# Editing a nanobody against ribonuclease HII

A binder at this site on clostridial ribonuclease HII faces a mixed surface, where charged side chains, many of them lysines, lie among nonpolar groups and loop backbone. Covering nonpolar atoms is generally favorable, but a polar group that loses its water needs a new partner. The binder here is a nanobody (VHH) of 112 residues. Every structure and outcome below is computed, and none comes from measurement.

Target sequence: MDNLIKDMRENLNSYSFKVVSDLVKELEVNRDNKAQIKELADLLKEDKRKNVSSLGNRLEKNLNNLIKEEERVKNMYLFDKSFGDYKYVAGVDEVGRGPLAGPIVSAAVILDSSDLDDIILYINDSKKLSEHKREELSEIIKEKALSYSISMCDSKEIDEKGIGYCNNEVFIKACEGLSIKPDLVLSDGYLIKNFNGENKHVIKGDTKSACIACASIIAKVYRDNIMKEYNKKYPQYDFEKNVGYGTKTHVDALKEVGPTEIHRMSFLKNIL

Starting nanobody: EVQLVESGGGLVQAGGSLRLSCVASGIDISDHPMAWYRQPPGNERDWVATIIYSTPDYADSVKGRFTVSRDNAKNTLYLQMNSLEPEDTATYYCWDYESRIWGQGTLVTVSS

In silico complex, binder last:
């Protein structure tokens, strides 16, 4: 990076736009090179060639977006620390309450809240990311988390015990599956009932809490992959697209060919 | 109290445009699979559009004319309706697939 900056300071006017563009396109704007990126952006913005100065403006915009994202995520980490002097704070979230088919899934995550220099960027912004980007983020979270755990209840358990019972059970089982016992558990939206430990709920937790946001992402990716696998076995229902939700295509298939073993029969009462 | 409240309906001439809103309170819908349905007078409720994460899908009758979107900061689902036809006249409802709740509905009337 520093050699590139020195080269650009000395030789920018002798480079064609294509050479400059190719060099800039290969750059990653990250937390480690902000000062160098700022310096390069300033150099490019001062160039007389409009296409080169436009590269500088884009690079500066990318840098400013990174800085804003860092501040957003640091605040989410600080939120987790705001509840008191707890060593291990776990976030827990679920996915799959509403689908007509497939399990309800929960994940629990403990992050290293002592190191705000090593945060996981883009958590909670995953709603706008492609499916591949969301999967990448899930792997980063699994790698960097101090501990994580995933739990689920299948459609037969949901039919027998009810969705509310199963939601609470997957919260408890995800927390109990952690390799580190949390000192505080933060759950998204719903307080965990009959939990053996200290717990609180957070309204819109996946936007406020770093550990809840990470749990939300892991749970979502895990459940979506389960439904993609079921799409291979039951292609008629379009599970790859709807992930078990009662979309038009899913309901039409139910009426044509009937339910499968993974359908929540108790949810189909008003459909069939 | 959890609820979905639609607004933006009204009377519009054929070829016109309307933008419907569905505002959630008591629940965060920003990650939820959501849908728009409509109920023409004297008829059953018909599916219009779905959004699952960032991926929309549309009924053939509205494809290319309607756009579903959301604003997570406002906890709101939108339906942009362009090139409206008299057959689009209906009460429009939003649906949250996750919580399995309906909104109250907003009436759209398209005059010929």
């Amino acid at each position: 990076m520093d050699n590139l900056i020195k080269d650009m300071r000395e030789n920018l006017n002798s480079y064609s736009f294509k050479v400059v563009s190719d060099l800039v396109k290969e750059l990653e704007v990250n937390r480690d090179n902000k000062a160098q990126i700022k310096e390069l952006a300033d150099l490019l913005k001062e160039d007389k060639r409009k296409n080169v100065s436009s590269l500088g403006n884009r690079l500066e915009k990318n840098l400013n977006n990174l800085i804003k994202e860092e501040e957003r995520v640091k605040n989410m980490y600080l939120f987790d620390k705001s509840f008191g002097d707890y060593k291990y704070v776990a976030g827990v979230d679920e996915v799959g309450r509403g689908p007509l088919a497939g399990p309800i899934v929960s994940a629990a995550v403990i992050l290293d809240s002592s190191d705000l220099d090593d945060i996981i960027l883009y958590i909670n912004d995953s709603k706008k990311l492609s499916e591949h980007k969301r999967e990448e983020l899930s792997e980063i979270i699994k790698e960097k988390a101090l501990s994580y755990s995933i739990s689920m209840c299948d459609s037969k358990e949901i039919d027998e015990k009810g969705i509310g019972y199963c939601n609470n059970e997957v919260f408890i089982k995800a927390c109990e599956g952690l390799s580190i016992k949390p000192d505080l558990v933060l759950s998204d939206g719903y307080l965990i009932k009959n939990f053996n430990g200290e717990n609180k709920h957070v309204i819109k937790g996946d936007t406020k809490s770093a550990c809840i946001a990470c749990a939300s992402i892991i749970a979502k990716v895990y459940r979506d992959n389960i439904m993609k696998e079921y799409n291979k076995k039951y292609p008629q229902y379009d599970f790859e697209k709807n992930v078990g939700y009662g979309t038009k295509t899913h309901v039409d298939a139910l009426k044509e060919v009937g339910p499968t073993e993974i359908h929540r029969m108790s949810f189909l009462k008003n459909i069939l | 109290e959890v609820q979905l409240v639609e607004s933006g309906g009204g009377l519009v001439q054929a070829g016109g445009s309307l933008r419907l809103s569905c505002v959630a309170s008591g629940i965060d819908i920003s990650d939820h699979p959501m849908a728009w349905y409509r109920q023409p007078p004297g008829n059953e409720r018909d599916w219009v559009a779905t959004i699952i994460y960032s991926t929309p899908d549309y009924a053939d009758s509205v494809k290319g004319r309607f756009t579903v979107s959301r604003d997570n900061a406002k906890n709101t689902l939108y339906l942009q309706m362009n090139s409206l036809e008299p057959e689009d006249t209906a009460t429009y409802y939003c649906w949250d697939y996750e919580s399995r709740i309906w909104g109250q509905g907003t009436l759209v009337t398209v005059s010929s």

Numbering is sequential along each chain and follows no antibody scheme. Residues belong to the binder unless marked as the target's. Each variant is made from the running best and compared with it, and edits carry forward only where stated.

1. D31S/I52V/S54K/Y97S edits all three CDRs. D31 forms a salt bridge with target K220 and lies near the like-charged target D206. I52 rests on target N242, S54 grazes target L129, and Y97 lies against target Y245, G246 and T247. Would this variant be a stronger or a weaker candidate for binding? Far weaker, the prediction suggests. No reliable pose emerges. Losing a salt bridge and a large ring could both matter, but no edit can be singled out.

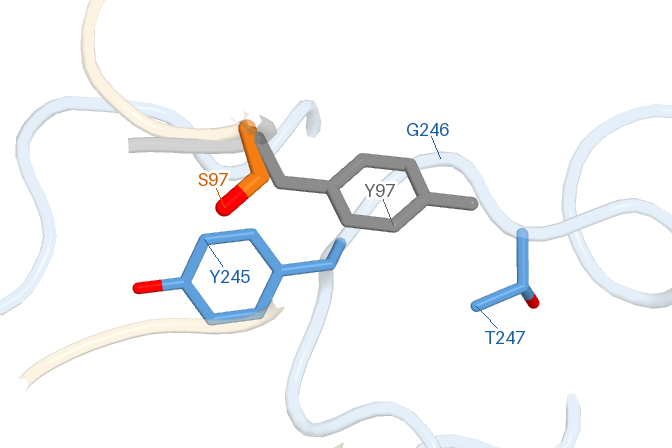
Y97S is laid onto the earlier pose beside target Y245, G246 and T247, with the old side chain gray, the new one orange and target residues blue. The close-ups each come from a single predicted structure, whose polar contacts are dashed; the text counts only contacts that most of the models share.

2. Y97L replaces the CDR3 ring that covers target Y245, G246 and T247. If this were the only difference, would predicted binding remain the same? No, it would increase. Leucine keeps those contacts while the pose shifts. E98 gains a hydrogen bond to the backbone of target G98 and moves clear of the like-charged target E94. A smaller nonpolar group may let CDR3 settle more comfortably. Y97L joins the running best.

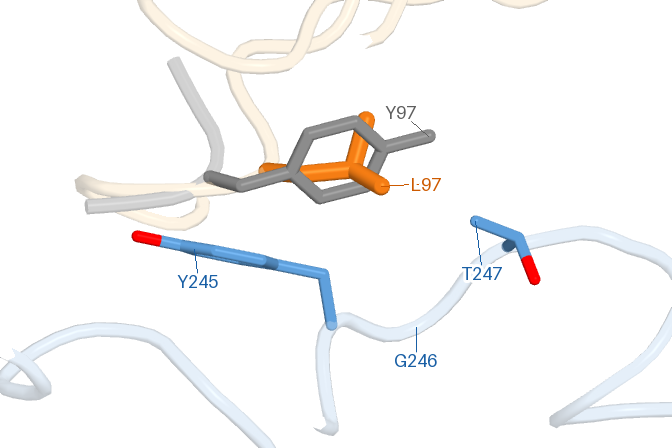
Y97L is shown with target Y245, G246 and T247.

3. P33M changes the CDR1 proline that rests on target Y245. Does it improve predicted binding? No, it makes binding much worse. The complex has no trustworthy arrangement. Proline restrains the backbone and offers a compact face to an aromatic ring, and a long, flexible methionine probably does neither job.

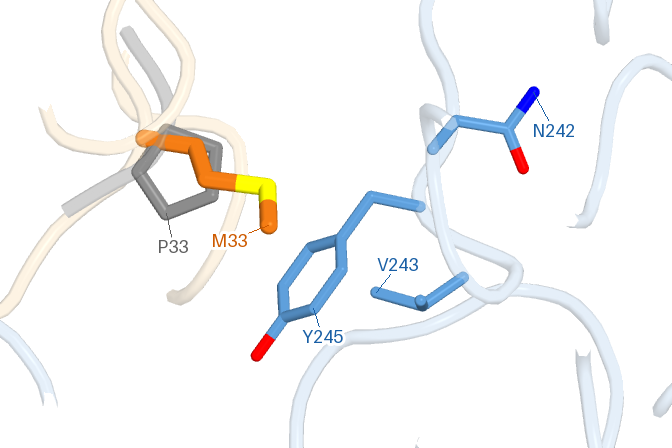
P33M is shown with target N242, V243 and Y245.

4. R100Q alters the CDR3 arginine lying against target F267. Does it sacrifice predicted binding strength? Yes, a great deal. Glutamine finds no lasting contact, the pose moves, and E98 loses its hydrogen bond to the backbone of target G98. Arginine's length and flat, charged tip may suit the phenylalanine ring in a way a neutral amide cannot.

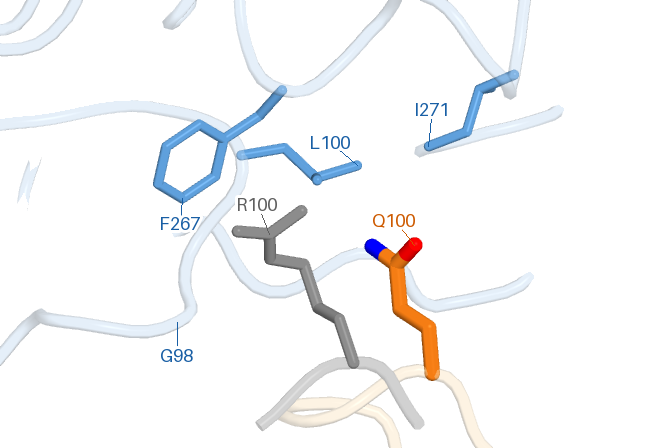
R100Q is shown with target G98, L100, F267 and I271.

5. D28E/P33L/I52A/Y53L spans CDR1 and CDR2. D28 packs against target K204 and forms a salt bridge with it, P33 meets target Y245, and I52 meets target N242. Y53 lies along target K220 and hydrogen-bonds to it. Would this variant be a stronger or a weaker candidate? Much weaker, by the computation. It has no dependable pose. Replacing the proline is a suspect, given P33M, though the other edits may contribute.

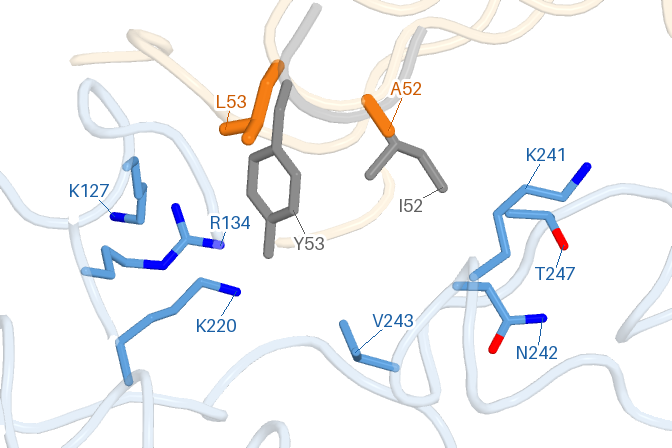
Y53L and I52A are laid onto the earlier pose near target K127, K220, N242 and T247.

6. T50I changes a CDR2 threonine that only brushes target T247. With this as the sole difference, would predicted binding remain the same? No, it would fall sharply. The variant cannot be placed with confidence. So faint an original contact does not explain the loss, although isoleucine might be too bulky among these particular neighbors.

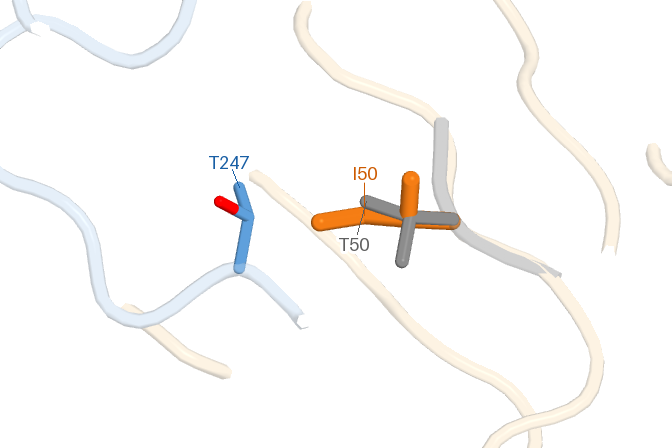
T50I is laid onto the earlier pose beside target T247.

7. I52L moves the branch point of the CDR2 side chain that touches target N242. Does it improve predicted binding? Yes. Leucine lies against target T247 instead, while D28 stops packing against target K204. The two isomers are similarly nonpolar, so shape is the likely reason: leucine branches farther from the backbone and may fit this surface better. I52L is carried forward.

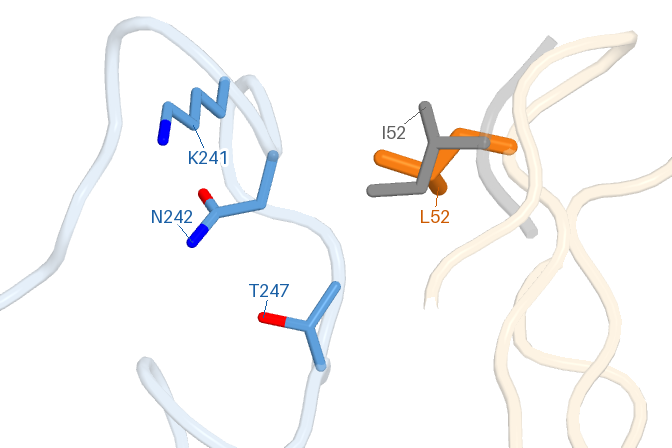
I52L is shown with target K241, N242 and T247.

8. T50I is now made alongside L52, in a design where T50 has no consistent contact with the target. Does it sacrifice predicted binding strength? Yes, heavily. Again no reliable pose appears. The contacts offer no explanation, but leucine at 52 is evidently not enough to accommodate this edit.

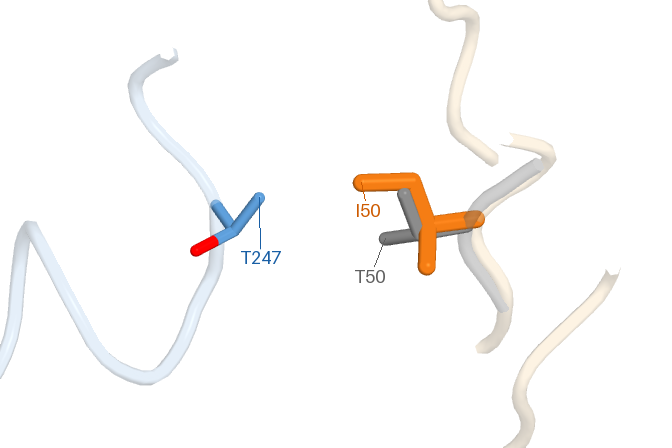
T50I is laid onto the earlier design's pose next to target T247.

9. L52S puts a small polar residue where leucine meets target T247. Would this variant be a stronger or a weaker candidate? Weaker, the modelling suggests. Serine makes no sustained contact. It is probably too short to cover the target surface that leucine reaches.

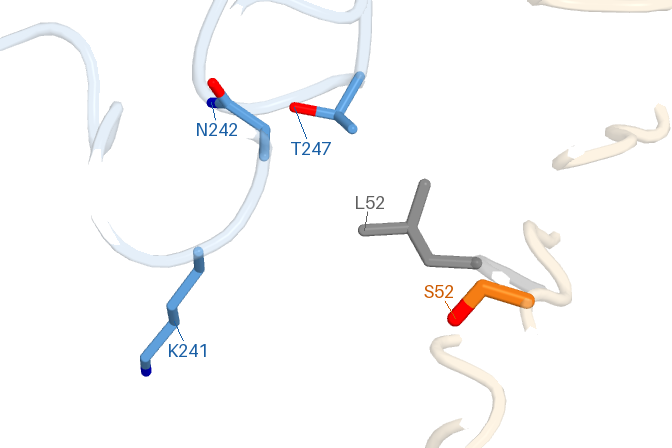
L52S is shown with target K241, N242 and T247.

10. R100G removes the side chain that rests on target F267. If nothing else differed, would predicted binding remain the same? No, it would drop a long way. Glycine only grazes target G98, and the binder shifts. D28, R45 and W95 gain packing against target K204, N270 and L100, respectively. P33 leaves target Y245, and D31 leaves target K127 and the like-charged target D125. The new contacts apparently cannot make up for the arginine and the pose it supports.

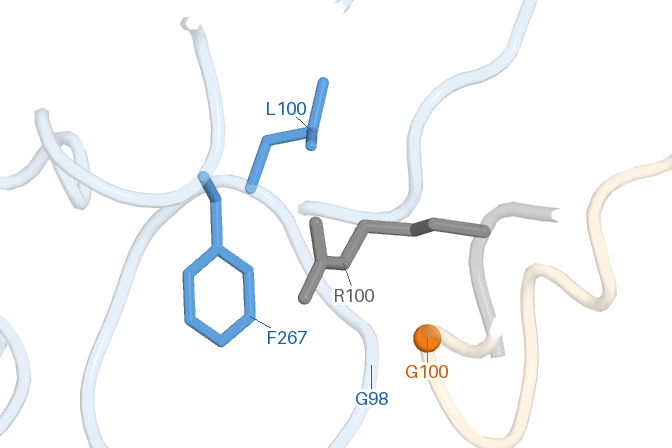
R100G is shown with target G98, L100 and F267.

11. R100M puts a long, uncharged side chain in place of the arginine on target F267. Does it improve predicted binding? No, it makes binding far worse. Methionine still touches that ring, so contacts alone do not account for the result. Taken with glutamine and glycine, it suggests a need for arginine's positive charge or flat tip, perhaps for a cation–π interaction.

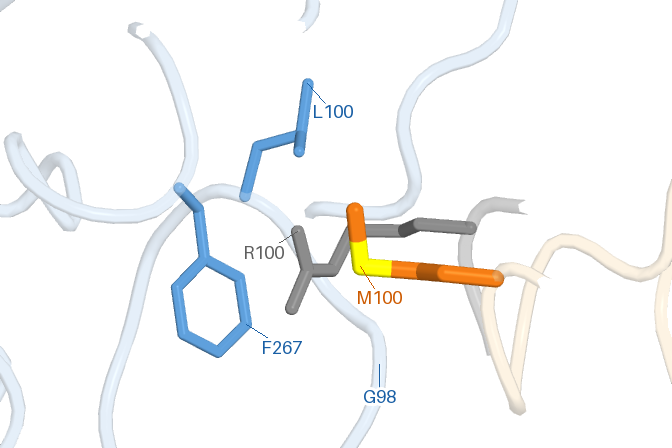
R100M is shown with target G98, L100 and F267.

12. L97N exchanges the leucine on target Y245, G246 and T247 for an amide of similar size. Does it sacrifice predicted binding strength? Yes, severely. No convincing pose is found. Asparagine would likely give up water here without good hydrogen bonds in return, which suggests that this position needs nonpolar surface.

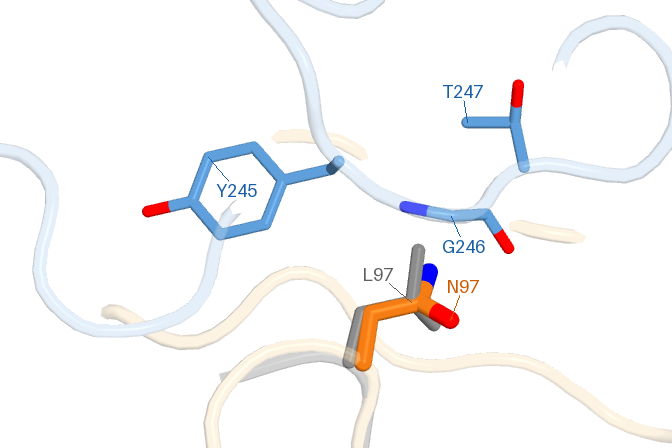
L97N is laid onto the earlier pose beside target Y245, G246 and T247.

13. S30A/D31K/P33L/E98D edits CDR1 and CDR3. S30 skims target K204, D31 touches target K127 near the like-charged target D125, and P33 rests on target Y245. E98 packs against target Y245 and hydrogen-bonds to both it and the backbone of target G98. Would this variant be a stronger or a weaker candidate? Far weaker, as predicted. Its placement is uncertain. The proline is gone, and aspartate may fall short of glutamate's partners, but these effects cannot be separated.

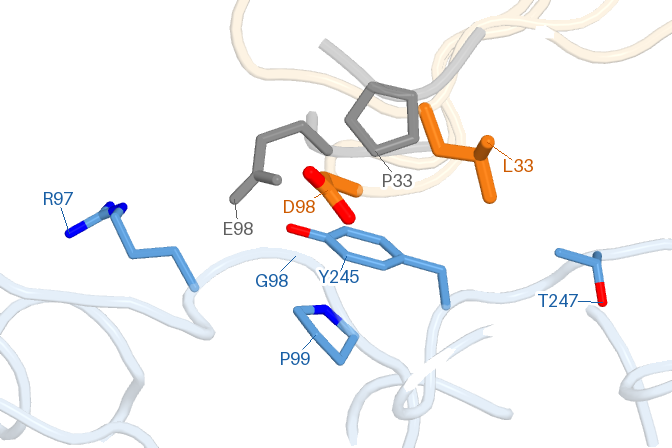
E98D and P33L are laid onto the earlier pose near target R97, G98 and Y245.

14. Y53L/L97E/E98I/R100S changes CDR2 and much of CDR3. Y53 lies against target K127 and K220, L97 covers target Y245 through T247, and R100 meets target F267. E98 hydrogen-bonds to target Y245 and the backbone of target G98. With these as the only differences, would predicted binding remain the same? No, it would decrease greatly. No credible pose results. A charge on a nonpolar contact, lost hydrogen bonds and the missing arginine are all plausible causes.

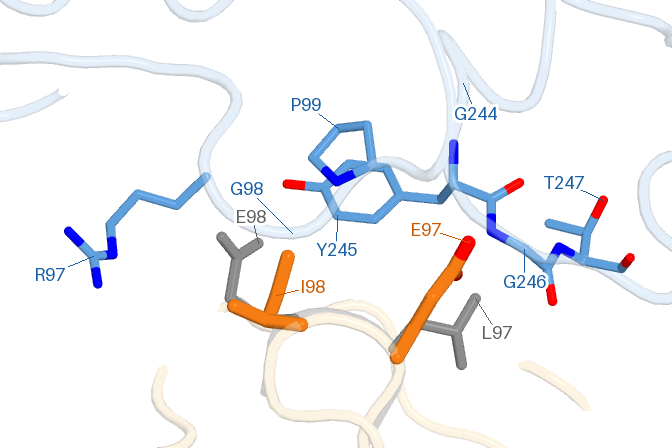
L97E and E98I are laid onto the earlier pose near target G98, Y245, G246 and T247.

15. Y53G deletes the CDR2 ring that lies against target K127 and K220. Does it improve predicted binding? No, it is roughly neutral. Glycine holds no lasting contact, so packing on these flexible lysines seems to contribute little. The running best keeps Y53.

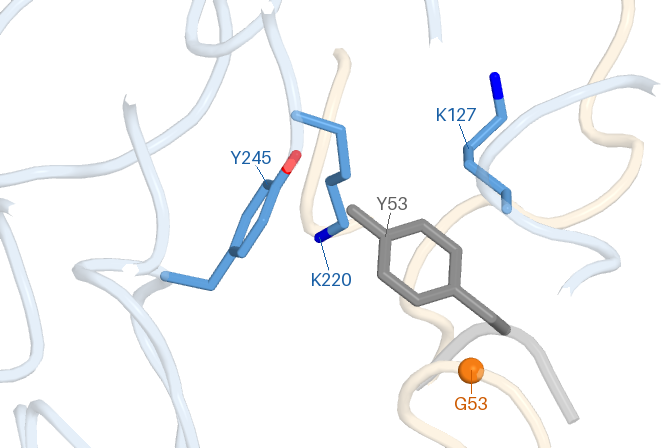
Y53G is shown with target K127, K220 and Y245.

16. D28E/T50I/Y53W/L97Y enlarges a side chain at each position. D28 forms a salt bridge with target K204, and T50 has no regular partner. Y53 touches target K127 and K220, while L97 covers target Y245 through T247. Does this set sacrifice predicted binding strength? No, strength improves. In a shifted pose, E28 keeps the salt bridge, I50 reaches target T247 and W53 lies on target Y245. Y97 packs against target L100 and Y245 and hydrogen-bonds to the backbone of target G246. Framework W47 also bonds to that backbone and gains packing on target T247 and V251. E98 loses its bond to target G98 and its packing on target Y245. The new pose may explain why I50 and Y97 now fit, though no single edit can take the credit. All four carry forward.

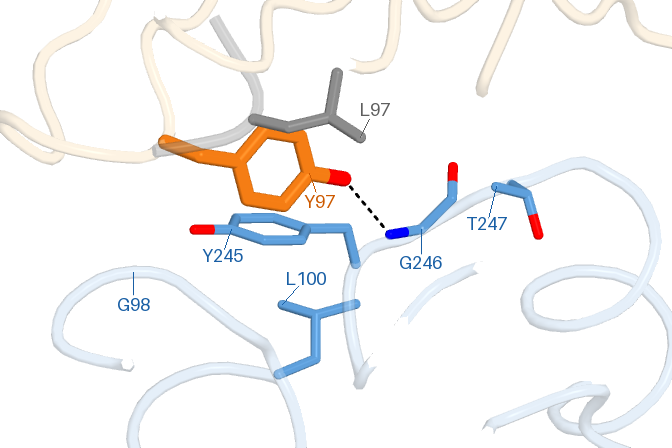
L97Y is shown with target G98, L100, Y245, G246 and T247.

17. Y97S shortens the residue that packs against target L100 and Y245 and bonds to the backbone of target G246. Would this variant be a stronger or a weaker candidate? Weaker, according to the prediction. Serine touches target G98 and Y245 but loses the hydrogen bond and target L100. I50, L52 and W53 gain contact with target G246, T247 and K127, respectively, while L52 leaves target N242 and W102 leaves target I271. The rearrangement apparently cannot replace the tyrosine's bulk and hydrogen bond.

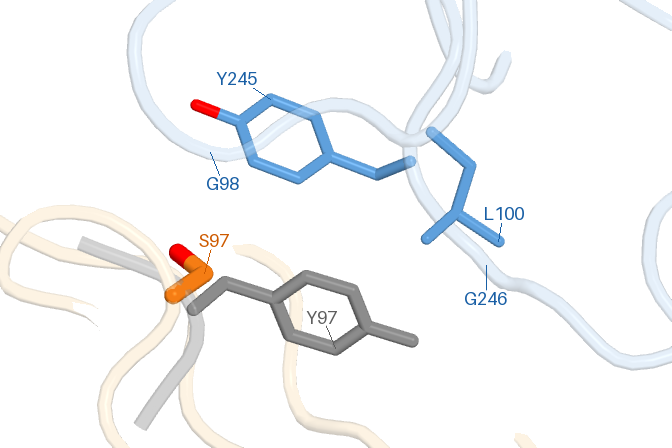
Y97S is shown with target G98, L100, Y245 and G246.

The best design overall is variant 16, which differs from the start by D28E/T50I/I52L/Y53W, with position 97 back at tyrosine. It is predicted to bind far better than the start, with a confidently modelled interface.

Final nanobody: EVQLVESGGGLVQAGGSLRLSCVASGIEISDHPMAWYRQPPGNERDWVAIILWSTPDYADSVKGRFTVSRDNAKNTLYLQMNSLEPEDTATYYCWDYESRIWGQGTLVTVSS

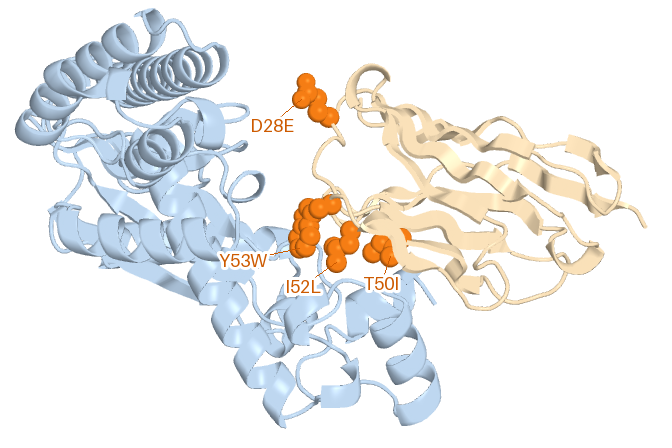
The final complex has the target in pale blue and the binder in pale orange, with side chains that differ from the start as orange spheres.

## What this target wants from a binder

The predictions favor close coverage of the target loop from Y245 to T247. P33, L52, W53 and Y97 gather around target Y245, and E98 hydrogen-bonds to it. W47 and I50 cover target T247, while W47 and Y97 bond to the backbone of target G246. Position 97 does best with a sizeable nonpolar or aromatic side chain, leucine or tyrosine depending on its neighbors. Position 52 favors leucine, position 33 proline, and position 100 arginine against target F267.

Around this center, E28 and D60 form salt bridges with target K204 and K248, and W95 and W102 rest on target I271. These contacts are modelled but never tested singly.

The predictions argue against replacing P33 or R100, putting small polar residues at 52 or 97, and relying on ring packing against target K127 and K220. Isoleucine at 50 is favored only together with E28, W53 and Y97, so an edit should be judged in the company of its neighbors.